How does a small binder settle onto a surface where greasy side chains, charged groups and exposed backbone lie side by side? That is the problem posed by this site, a stretch of helix and strand on the catalytic subunit of bacterial molybdopterin synthase. Covering nonpolar atoms is generally favorable, but any polar group that loses its water needs a new partner.

The target sequence is: MDITLTLAELKKKPGFADNVGMVLVHNGVVRGWSRKDHAPVTSVRVTPDRARMDAICRELEARPGIFCILAEAVEGECRPGDDLLFLVVAGDIRENVKAVFAELLDRIKAEAVIKQECTA

The binder is a nanobody, with binding loops CDR1, CDR2 and CDR3, and it starts as: EVQLVESGGGLVQPGRSLTLSCAASGFTFHNYVMGWYRQAPGKQRELVAAIDSKGTEYADSVKGRFTISRDNAKNSIYLQMNSLRPEDTALYYCAAESLLDVGLVYWGQGTQVTVSS

Structure prediction before any mutation:
């Protein structure tokens, strides 16, 4: 996945130029150490709940000023440096976009992505 | 595993109606533009109708006769085909085009629609 291409294609969608003043992107990457105990991480197994992710995106896309929301998590085994999660929120003004982005990130991580770290 | 399974094709007389269904699985449905394409013998595959969270798009040749719809709970799309004509005869494919992974498109196996007297 190439987020630069994703953004370029998003800008071509009908209504983008009229309705979008901000695009925020989250690119979650596997870190080489665990937040829990700072131990070296050898891999992370990721299990997305795609139905839950889909429902969250549909709900938040209906909020005022939101043009679109895209969310995808990698499924399976990831190593340090690998991409794990992509979130995109496009909308009219920063107040609307920032609020929705923060909620999206928290809810996706809490409700739609299960991660299991393997440590050395 | 991504799967797109079409159904509802068949032989119908001109002027009649037919409904196609496509059941999708294995991906986050919201991230995709869903669509119906068709290919007649000796012709290139062409877009018939597309739908995403923002709206619908139709080929000029089917506007006013065909309606695409989407059921998010069933991860399915439908094509209601009214006032069918012999030139609508084709193999109809369900397709899913990723909005995140540019260039990624999944295709179903197709369902045959034949419009003949």
């Amino acid at each position: 996945m190439d987020i630069t291409l994703t953004l370029a294609e998003l800008k071509k969608k009908p209504g983008f130029a009229d309705n979008v003043g901000m695009v925020l992107v989250h690119n979650g990457v596997v870190r080489g150490w665990s937040r829990k105990d700072h131990a070296p991480v050898t891999s992370v197994r990721v299990t997305p709940d795609r139905a839950r992710m889909d429902a969250i995106c549909r709900e938040l896309e209906a909020r005022p000023g939101i043009f679109c929301i895209l969310a995808e998590a990698v499924e399976g085994e990831c190593r340090p440096g690998d991409d794990l999660l992509f979130l995109v929120v496009a909308g009219d003004i920063r107040e609307n976009v920032k609020a929705v982005f923060a909620e999206l990130l928290d809810r996706i991580k809490a409700e739609a992505v299960i991660k299991q770290e393997c440590t050395a | 595993e991504v799967q797109l399974v079409e159904s509802g094709g068949g032989l119908v007389q001109p002027g009649r109606s037919l409904t196609l269904s496509c059941a999708a699985s294995g991906f986050t449905f919201h991230n995709y533009v869903m669509g119906w394409y068709r290919q007649a013998p000796g012709k290139q595959r062409e877009l018939v109708a597309a739908i995403d969270s923002k709206g619908t798009e139709y080929a000029d040749s089917v506007k006013g006769r065909f309606t695409i719809s989407r059921d998010n709970a069933k991860n399915s799309i439908y094509l209601q085909m009214n006032s069918l004509r012999p030139e609508d005869t084709a193999l109809y494919y369900c397709a899913a085009e990723s909005l995140l992974d540019v260039g990624l498109v999944y295709w179903g196996q197709g369902t045959q629609v034949t419009v003949s007297s």

Every structure here is predicted, and every binding outcome is inferred from those predictions, with nothing measured. Residues are numbered sequentially along each chain, not by an antibody scheme. Each variant is made from, and compared with, the current lead, meaning the best design so far.

If the p.Leu100Arg/p.Asp101Ser variant were made, would it lose grip on the target? In the binder's CDR3, Leu100 rests against target Met1, Leu70, Ala71 and Glu72, and its backbone hydrogen-bonds to Thr6. Binder Asp101 also touches target Met1. Yes, its predicted grip would loosen greatly. No reliable binding pose emerges, plausibly because charged arginine suits that largely nonpolar patch poorly, though either mutation could be responsible.

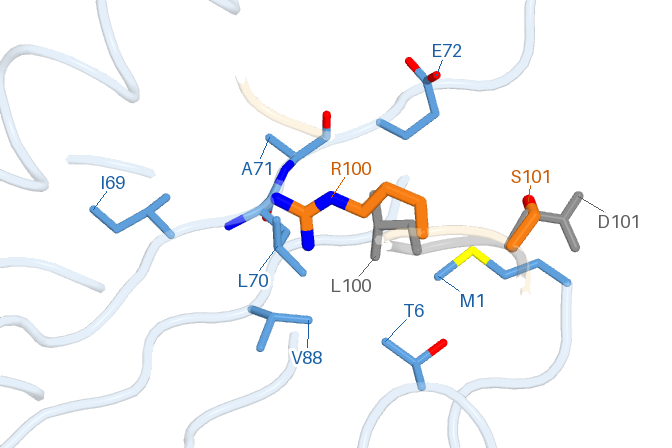
The p.Leu100Arg/p.Asp101Ser variant is laid onto the earlier pose, with old side chains gray, new ones orange, and target residues including Met1, Thr6 and Leu70 blue. Dashes in these pictures mark polar contacts in a single prediction; a bond that most other predictions lack is treated as absent in the text.

How does binding shift, if at all, with p.Thr28Val? Binder Thr28, in CDR1, touches target Asp54 and hydrogen-bonds to Glu72. Predicted binding shifts upward, and this variant becomes the current lead. Valine gives up the hydrogen bond but lies against target Arg50, Met53 and Asp54. Exchanging a hydroxyl for a methyl probably gains more in packing along this helix than the polar bond was worth.

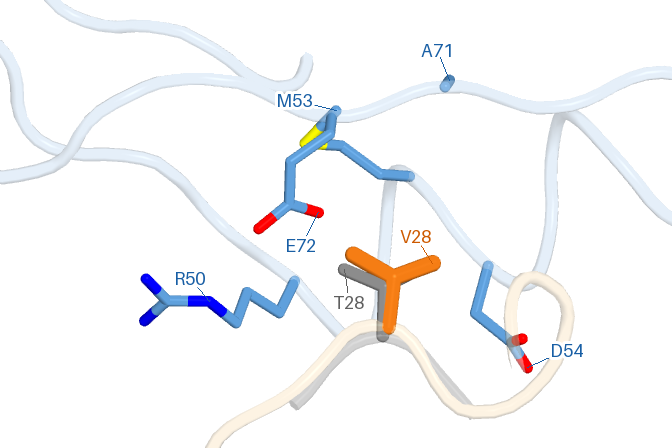
The p.Thr28Val mutation is shown with target Arg50, Met53, Asp54 and Glu72.

What is the expected affinity change for p.Phe29Glu/p.Leu100Phe? Binder Phe29, in CDR1, only grazes target Asp54, while binder Leu100 occupies the patch around target Met1 and Leu70. A large decrease is expected, with no convincing complex. Glutamate may be repelled by target Asp54, or the rigid phenyl ring may fit poorly where leucine sat.

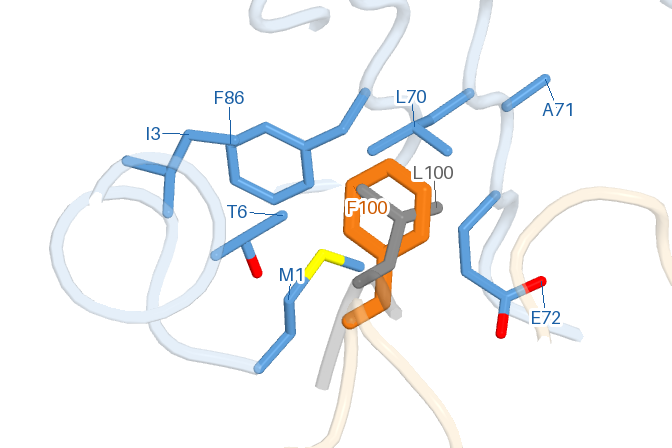
The p.Leu100Phe mutation appears among target Met1, Thr6, Leu70 and Phe86.

Would a p.Gly55Val/p.Val102Lys variant lose its hold on the target? Binder Gly55, in CDR2, has no lasting target contact, and Val102, in CDR3, leans on target Leu5 and Glu9. Yes, its modelled hold would weaken sharply, leaving its placement uncertain. Lysine could in principle pair with target Glu9, but may be a poor neighbor for Leu5. This pair alone cannot assign the blame.

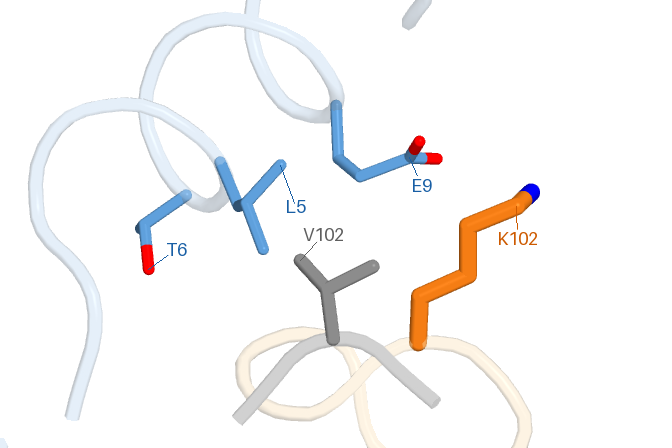
The p.Val102Lys mutation is drawn beside target Leu5, Thr6 and Glu9.

Can you tell how binding shifts, if at all, with p.Phe27Tyr/p.Lys54Arg? Binder Phe27, in CDR1, brushes target Arg50. Binder Lys54, in CDR2, lies against target Phe67 and hydrogen-bonds to its backbone. Computed binding shifts far downward, and no dependable pose remains. Both mutations are chemically conservative, and the contacts do not explain so large a loss.

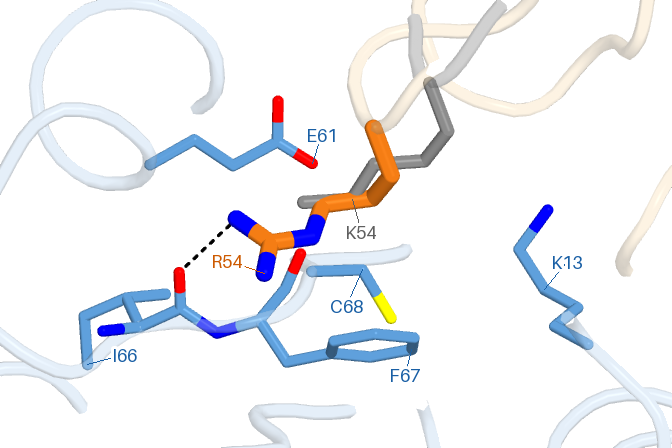
The p.Lys54Arg mutation is shown with target Lys13, Glu61 and Phe67.

What affinity change is expected for p.Phe27Gln/p.His30Val? Binder Phe27 scarcely reaches target Arg50. Its CDR1 neighbor His30 touches target Cys57 and hydrogen-bonds to Glu61 and the Ile69 backbone, while its own backbone bonds to target Asp54. The prediction is a large decrease, without a trustworthy pose. Valine cannot reproduce histidine's side-chain hydrogen bonds, which is a likely cost, although the glutamine may contribute.

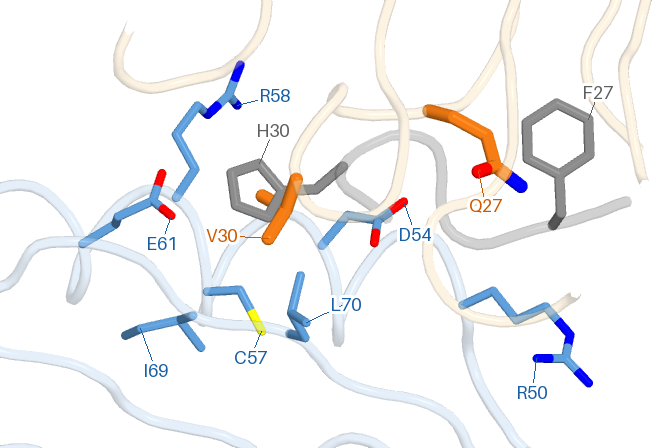
The p.Phe27Gln/p.His30Val mutations appear with target Arg50, Asp54, Cys57, Glu61 and Ile69.

If p.Phe29Asp/p.Asp52Glu were made, would the binder lose grip? Its Phe29 lightly touches target Asp54, and its Asp52, in CDR2, forms a salt bridge with target Lys13. Yes, the predicted grip would be far looser, with no clear docking position. Phenylalanine at this point in CDR1 often supports the loop from within, so a second failure with an acid here may reflect a disturbed loop. Lengthening binder residue 52 could also matter.

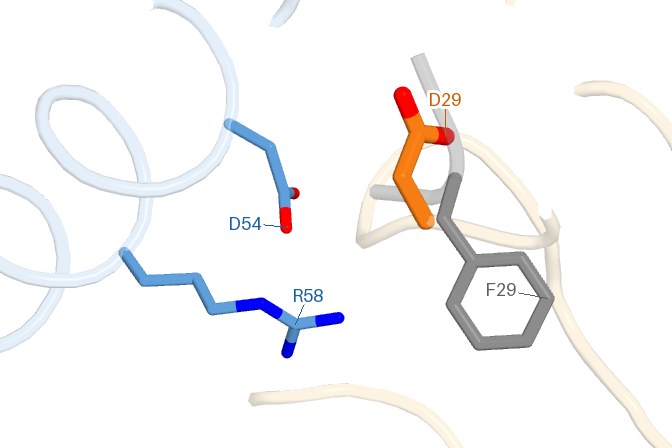
The p.Phe29Asp mutation is drawn near target Asp54 and Arg58.

Which way, if either, does binding shift with p.Val28Thr/p.Asp101Arg? Binder Val28 sits against target Arg50, Met53 and Asp54, and binder Asp101 against target Met1. It shifts steeply downward in the prediction, and the pose becomes unreliable. Threonine restores a less favored residue, but the starting design docks with it, so the charge reversal at binder position 101 probably adds to the damage.

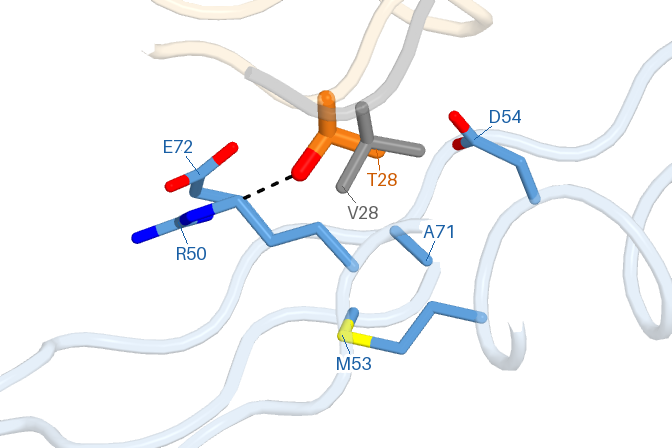
The p.Val28Thr mutation is shown beside target Arg50, Met53, Asp54 and Glu72.

What is the expected affinity change for p.Val28Glu/p.Leu100Ile? Binder Val28 covers the target helix at Arg50, Met53 and Asp54, while binder Leu100 meets target Met1 and the strand from Leu70 to Glu72. A large decrease is predicted, and the binder finds no assured position. Glutamate near target Asp54 and Glu72 may be repelled, whereas isoleucine only moves a branch point, but this variant does not separate the two.

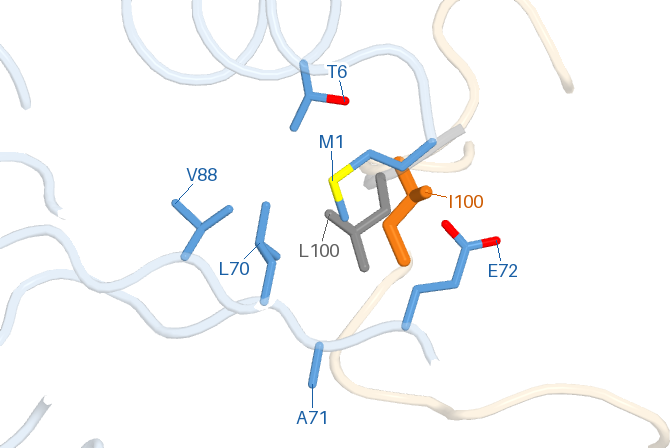
The p.Leu100Ile mutation appears with target Met1, Thr6, Leu70 and Glu72.

Would the binder lose grip if it carried p.Leu100Gln/p.Asp101Tyr? Both original residues touch target Met1, and the leucine also reaches target Leu70, Ala71 and Glu72. Yes, its computed grip would slacken greatly, with no credible bound arrangement. A polar amide may be costly to bury in leucine's place, and tyrosine adds bulk while removing a charge.

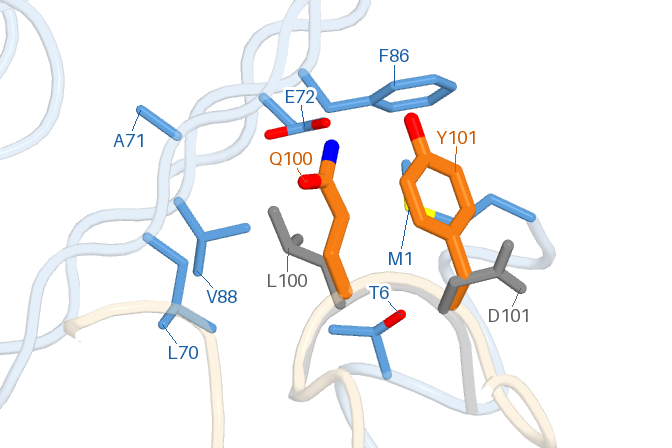
The p.Leu100Gln/p.Asp101Tyr variant is laid onto the earlier pose near target Met1, Thr6 and Leu70.

How does binding move, if at all, with p.Ser53Asp/p.Val102Asn? Binder Ser53, in CDR2, hydrogen-bonds to target Glu61, and binder Val102 contacts target Leu5 and Glu9. Predicted binding moves far downward, and the complex is left poorly defined. Either mutation offers a plausible cause, since aspartate would face another acid and asparagine would put a polar group against a leucine.

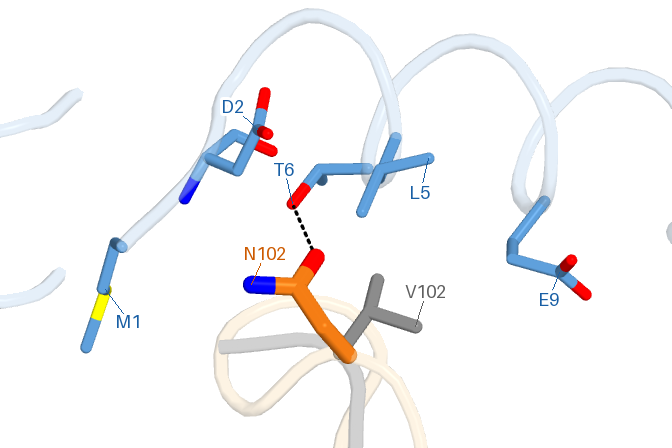
The p.Val102Asn mutation is drawn with target Leu5, Thr6 and Glu9.

What change in affinity should we expect from p.Leu100Phe/p.Val102Glu? Binder Leu100 nestles by target Met1 and Leu70, and binder Val102 by target Leu5 and Glu9. We should expect a large decrease, and no reliable pose is found. The new glutamate may repel target Glu9. Phenylalanine at binder position 100 has now appeared in two losing variants, though neither tests it alone.

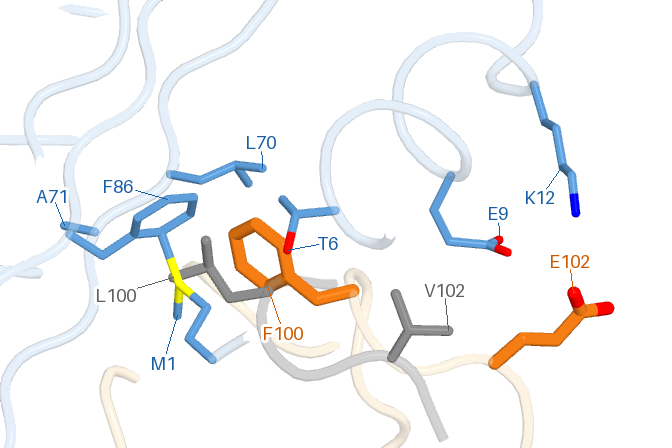
The p.Leu100Phe/p.Val102Glu mutations appear with target Met1, Thr6, Glu9 and Leu70.

If the p.Phe27Leu/p.Ser53Arg variant were made, would it lose grip on the target? Binder Phe27 skims target Arg50, and binder Ser53 hydrogen-bonds to target Glu61. No, its predicted grip would tighten, and both mutations join Val28 in the current lead.

Binder Arg53 lies against target Glu61 and forms a salt bridge with it. Binder His30 now presses on that glutamate too, while the bridge from binder Asp52 to target Lys13 disappears. Binder Leu27 still makes only glancing contact with target Arg50. The new charge pair is therefore the likelier source of the gain, though neither mutation is isolated.

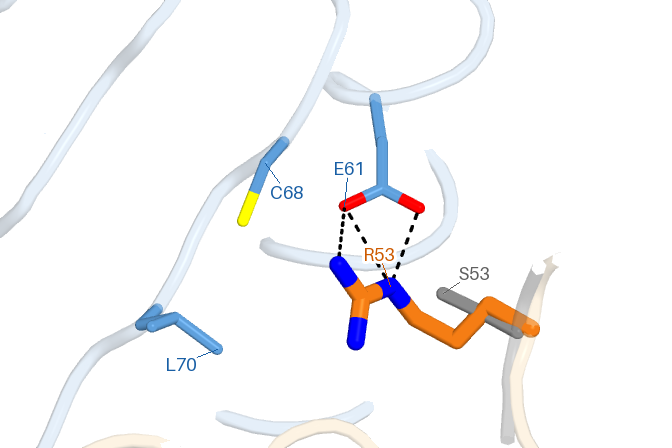
The p.Ser53Arg mutation is shown with target Glu61, Cys68 and Leu70.

Can you say how binding shifts, if at all, with p.Val102Gly? Binder Val102 rests on the target helix at Leu5 and Glu9. Modelled binding shifts far downward. Glycine loses target Leu5 and hardly reaches Glu9. This single mutation shows that the valine matters in the prediction, probably by covering nonpolar surface and perhaps by restraining CDR3. The earlier losses involving lysine, asparagine and glutamate here fit that reading.

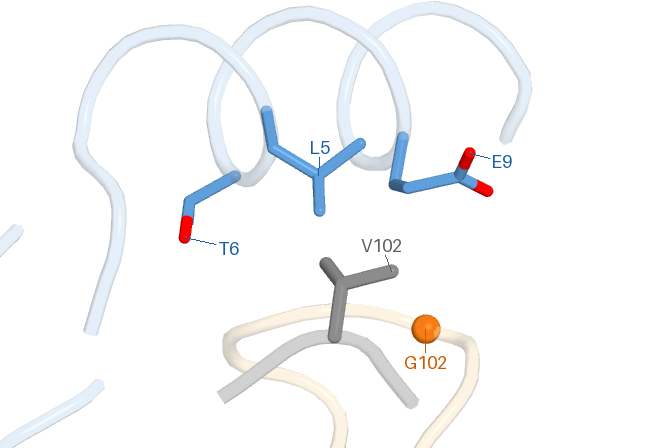
The p.Val102Gly mutation is drawn beside target Leu5, Thr6 and Glu9.

What is the expected affinity change for p.Val28Lys/p.Asn31Met? In CDR1, binder Val28 touches target Arg50, Met53 and Asp54, and binder Asn31 hydrogen-bonds to the backbone of target Ala71. A large decrease is computed, with no convincing placement. Lysine would bring positive charge near target Arg50, and methionine cannot replace the amide's hydrogen bond, so either may be at fault.

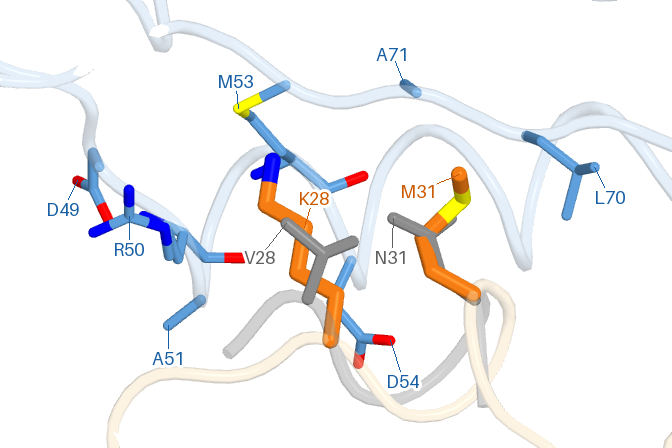
The p.Val28Lys/p.Asn31Met variant is laid onto the earlier pose near target Arg50, Met53, Asp54 and Ala71.

Would p.Leu100Ile by itself loosen the binder's grip? Binder Leu100 contacts target Met1, Leu70, Ala71 and Glu72, with its backbone bonded to target Thr6. No, the predicted grip stays about the same, and the current lead is retained. Isoleucine preserves those contacts and adds packing against target Thr6, while binder Asn31 picks up target Leu70. Extra contacts thus need not improve a design. This tolerance also points toward glutamate as the trouble in p.Val28Glu/p.Leu100Ile, although that variant came from an earlier lead.

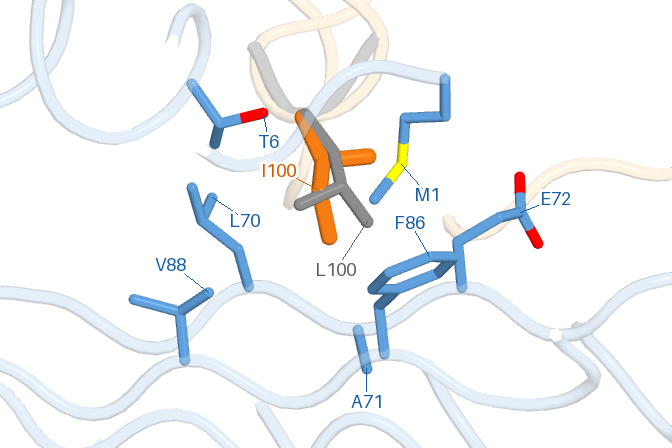
The p.Leu100Ile mutation is shown among target Met1, Thr6, Leu70, Ala71 and Glu72.

How does binding shift, if at all, with p.Gly55Val/p.Leu100Ile? Binder Gly55 makes no consistent target contact, and binder Leu100 sits between target Met1 and the strand carrying Leu70. Predicted binding shifts upward, and this variant becomes the current lead.

Binder Ile100 makes the same contacts as it does alone, and Val55 still has no stable target partner. Elsewhere, binder Asp52 regains its salt bridge with target Lys13. Binder Arg53 takes over from His30 in hydrogen-bonding to the backbone of target Ile69, and keeps its bridge to target Glu61 while losing the packing there. Binder Lys54 loses its bond to the backbone of target Phe67.

Because isoleucine alone changes little, the gain appears to need Val55, perhaps in partnership with it. Direct contacts do not explain this, but replacing a flexible glycine may reshape CDR2. In hindsight, lysine looks the likelier culprit in p.Gly55Val/p.Val102Lys.

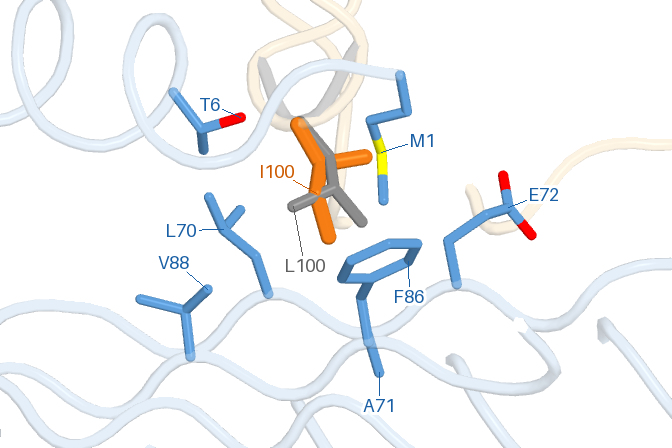
The p.Leu100Ile mutation in this variant appears with target Met1, Thr6, Leu70, Ala71 and Glu72.

The best design overall is p.Phe27Leu/p.Thr28Val/p.Ser53Arg/p.Gly55Val/p.Leu100Ile. It is predicted to bind far better than the starting nanobody, and its interface is modelled with confidence.

Its sequence is: EVQLVESGGGLVQPGRSLTLSCAASGLVFHNYVMGWYRQAPGKQRELVAAIDRKVTEYADSVKGRFTISRDNAKNSIYLQMNSLRPEDTALYYCAAESLIDVGLVYWGQGTQVTVSS

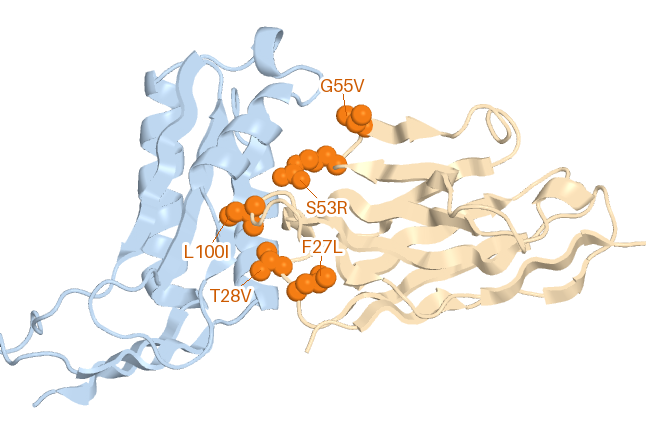
The whole final complex shows the target in pale blue and the binder in pale orange, with side chains that differ from the start as orange spheres.

For this target, the predictions favor branched nonpolar side chains at three binder positions. Valine at 28 covers the target helix around Met53, leucine or isoleucine at 100 fits between target Met1 and Leu70, and valine at 102 covers target Leu5 and Glu9. Binder Leu99, Asp101 and framework Asn72 add contacts with target Leu70, Met1 and Arg58, respectively.

They also favor well-matched polar partners. Binder His30 and Arg53 engage target Glu61, binder Asp52 pairs with target Lys13, and binder Asn31 and Arg53 bond to the target's strand backbone. The binder backbone at positions 29 and 30 bonds to target Asp54. Valine at binder position 55 seems to help indirectly.

The clearest predicted penalty comes from removing the side chain at binder position 102. The predictions also disfavor variants with charged or polar residues at binder positions 28, 100 or 102, an aromatic ring at 100, acids at 29 or 53, or replacements for His30, Asn31 or Asp101. Those warnings rest mostly on paired mutations, so each is less certain on its own.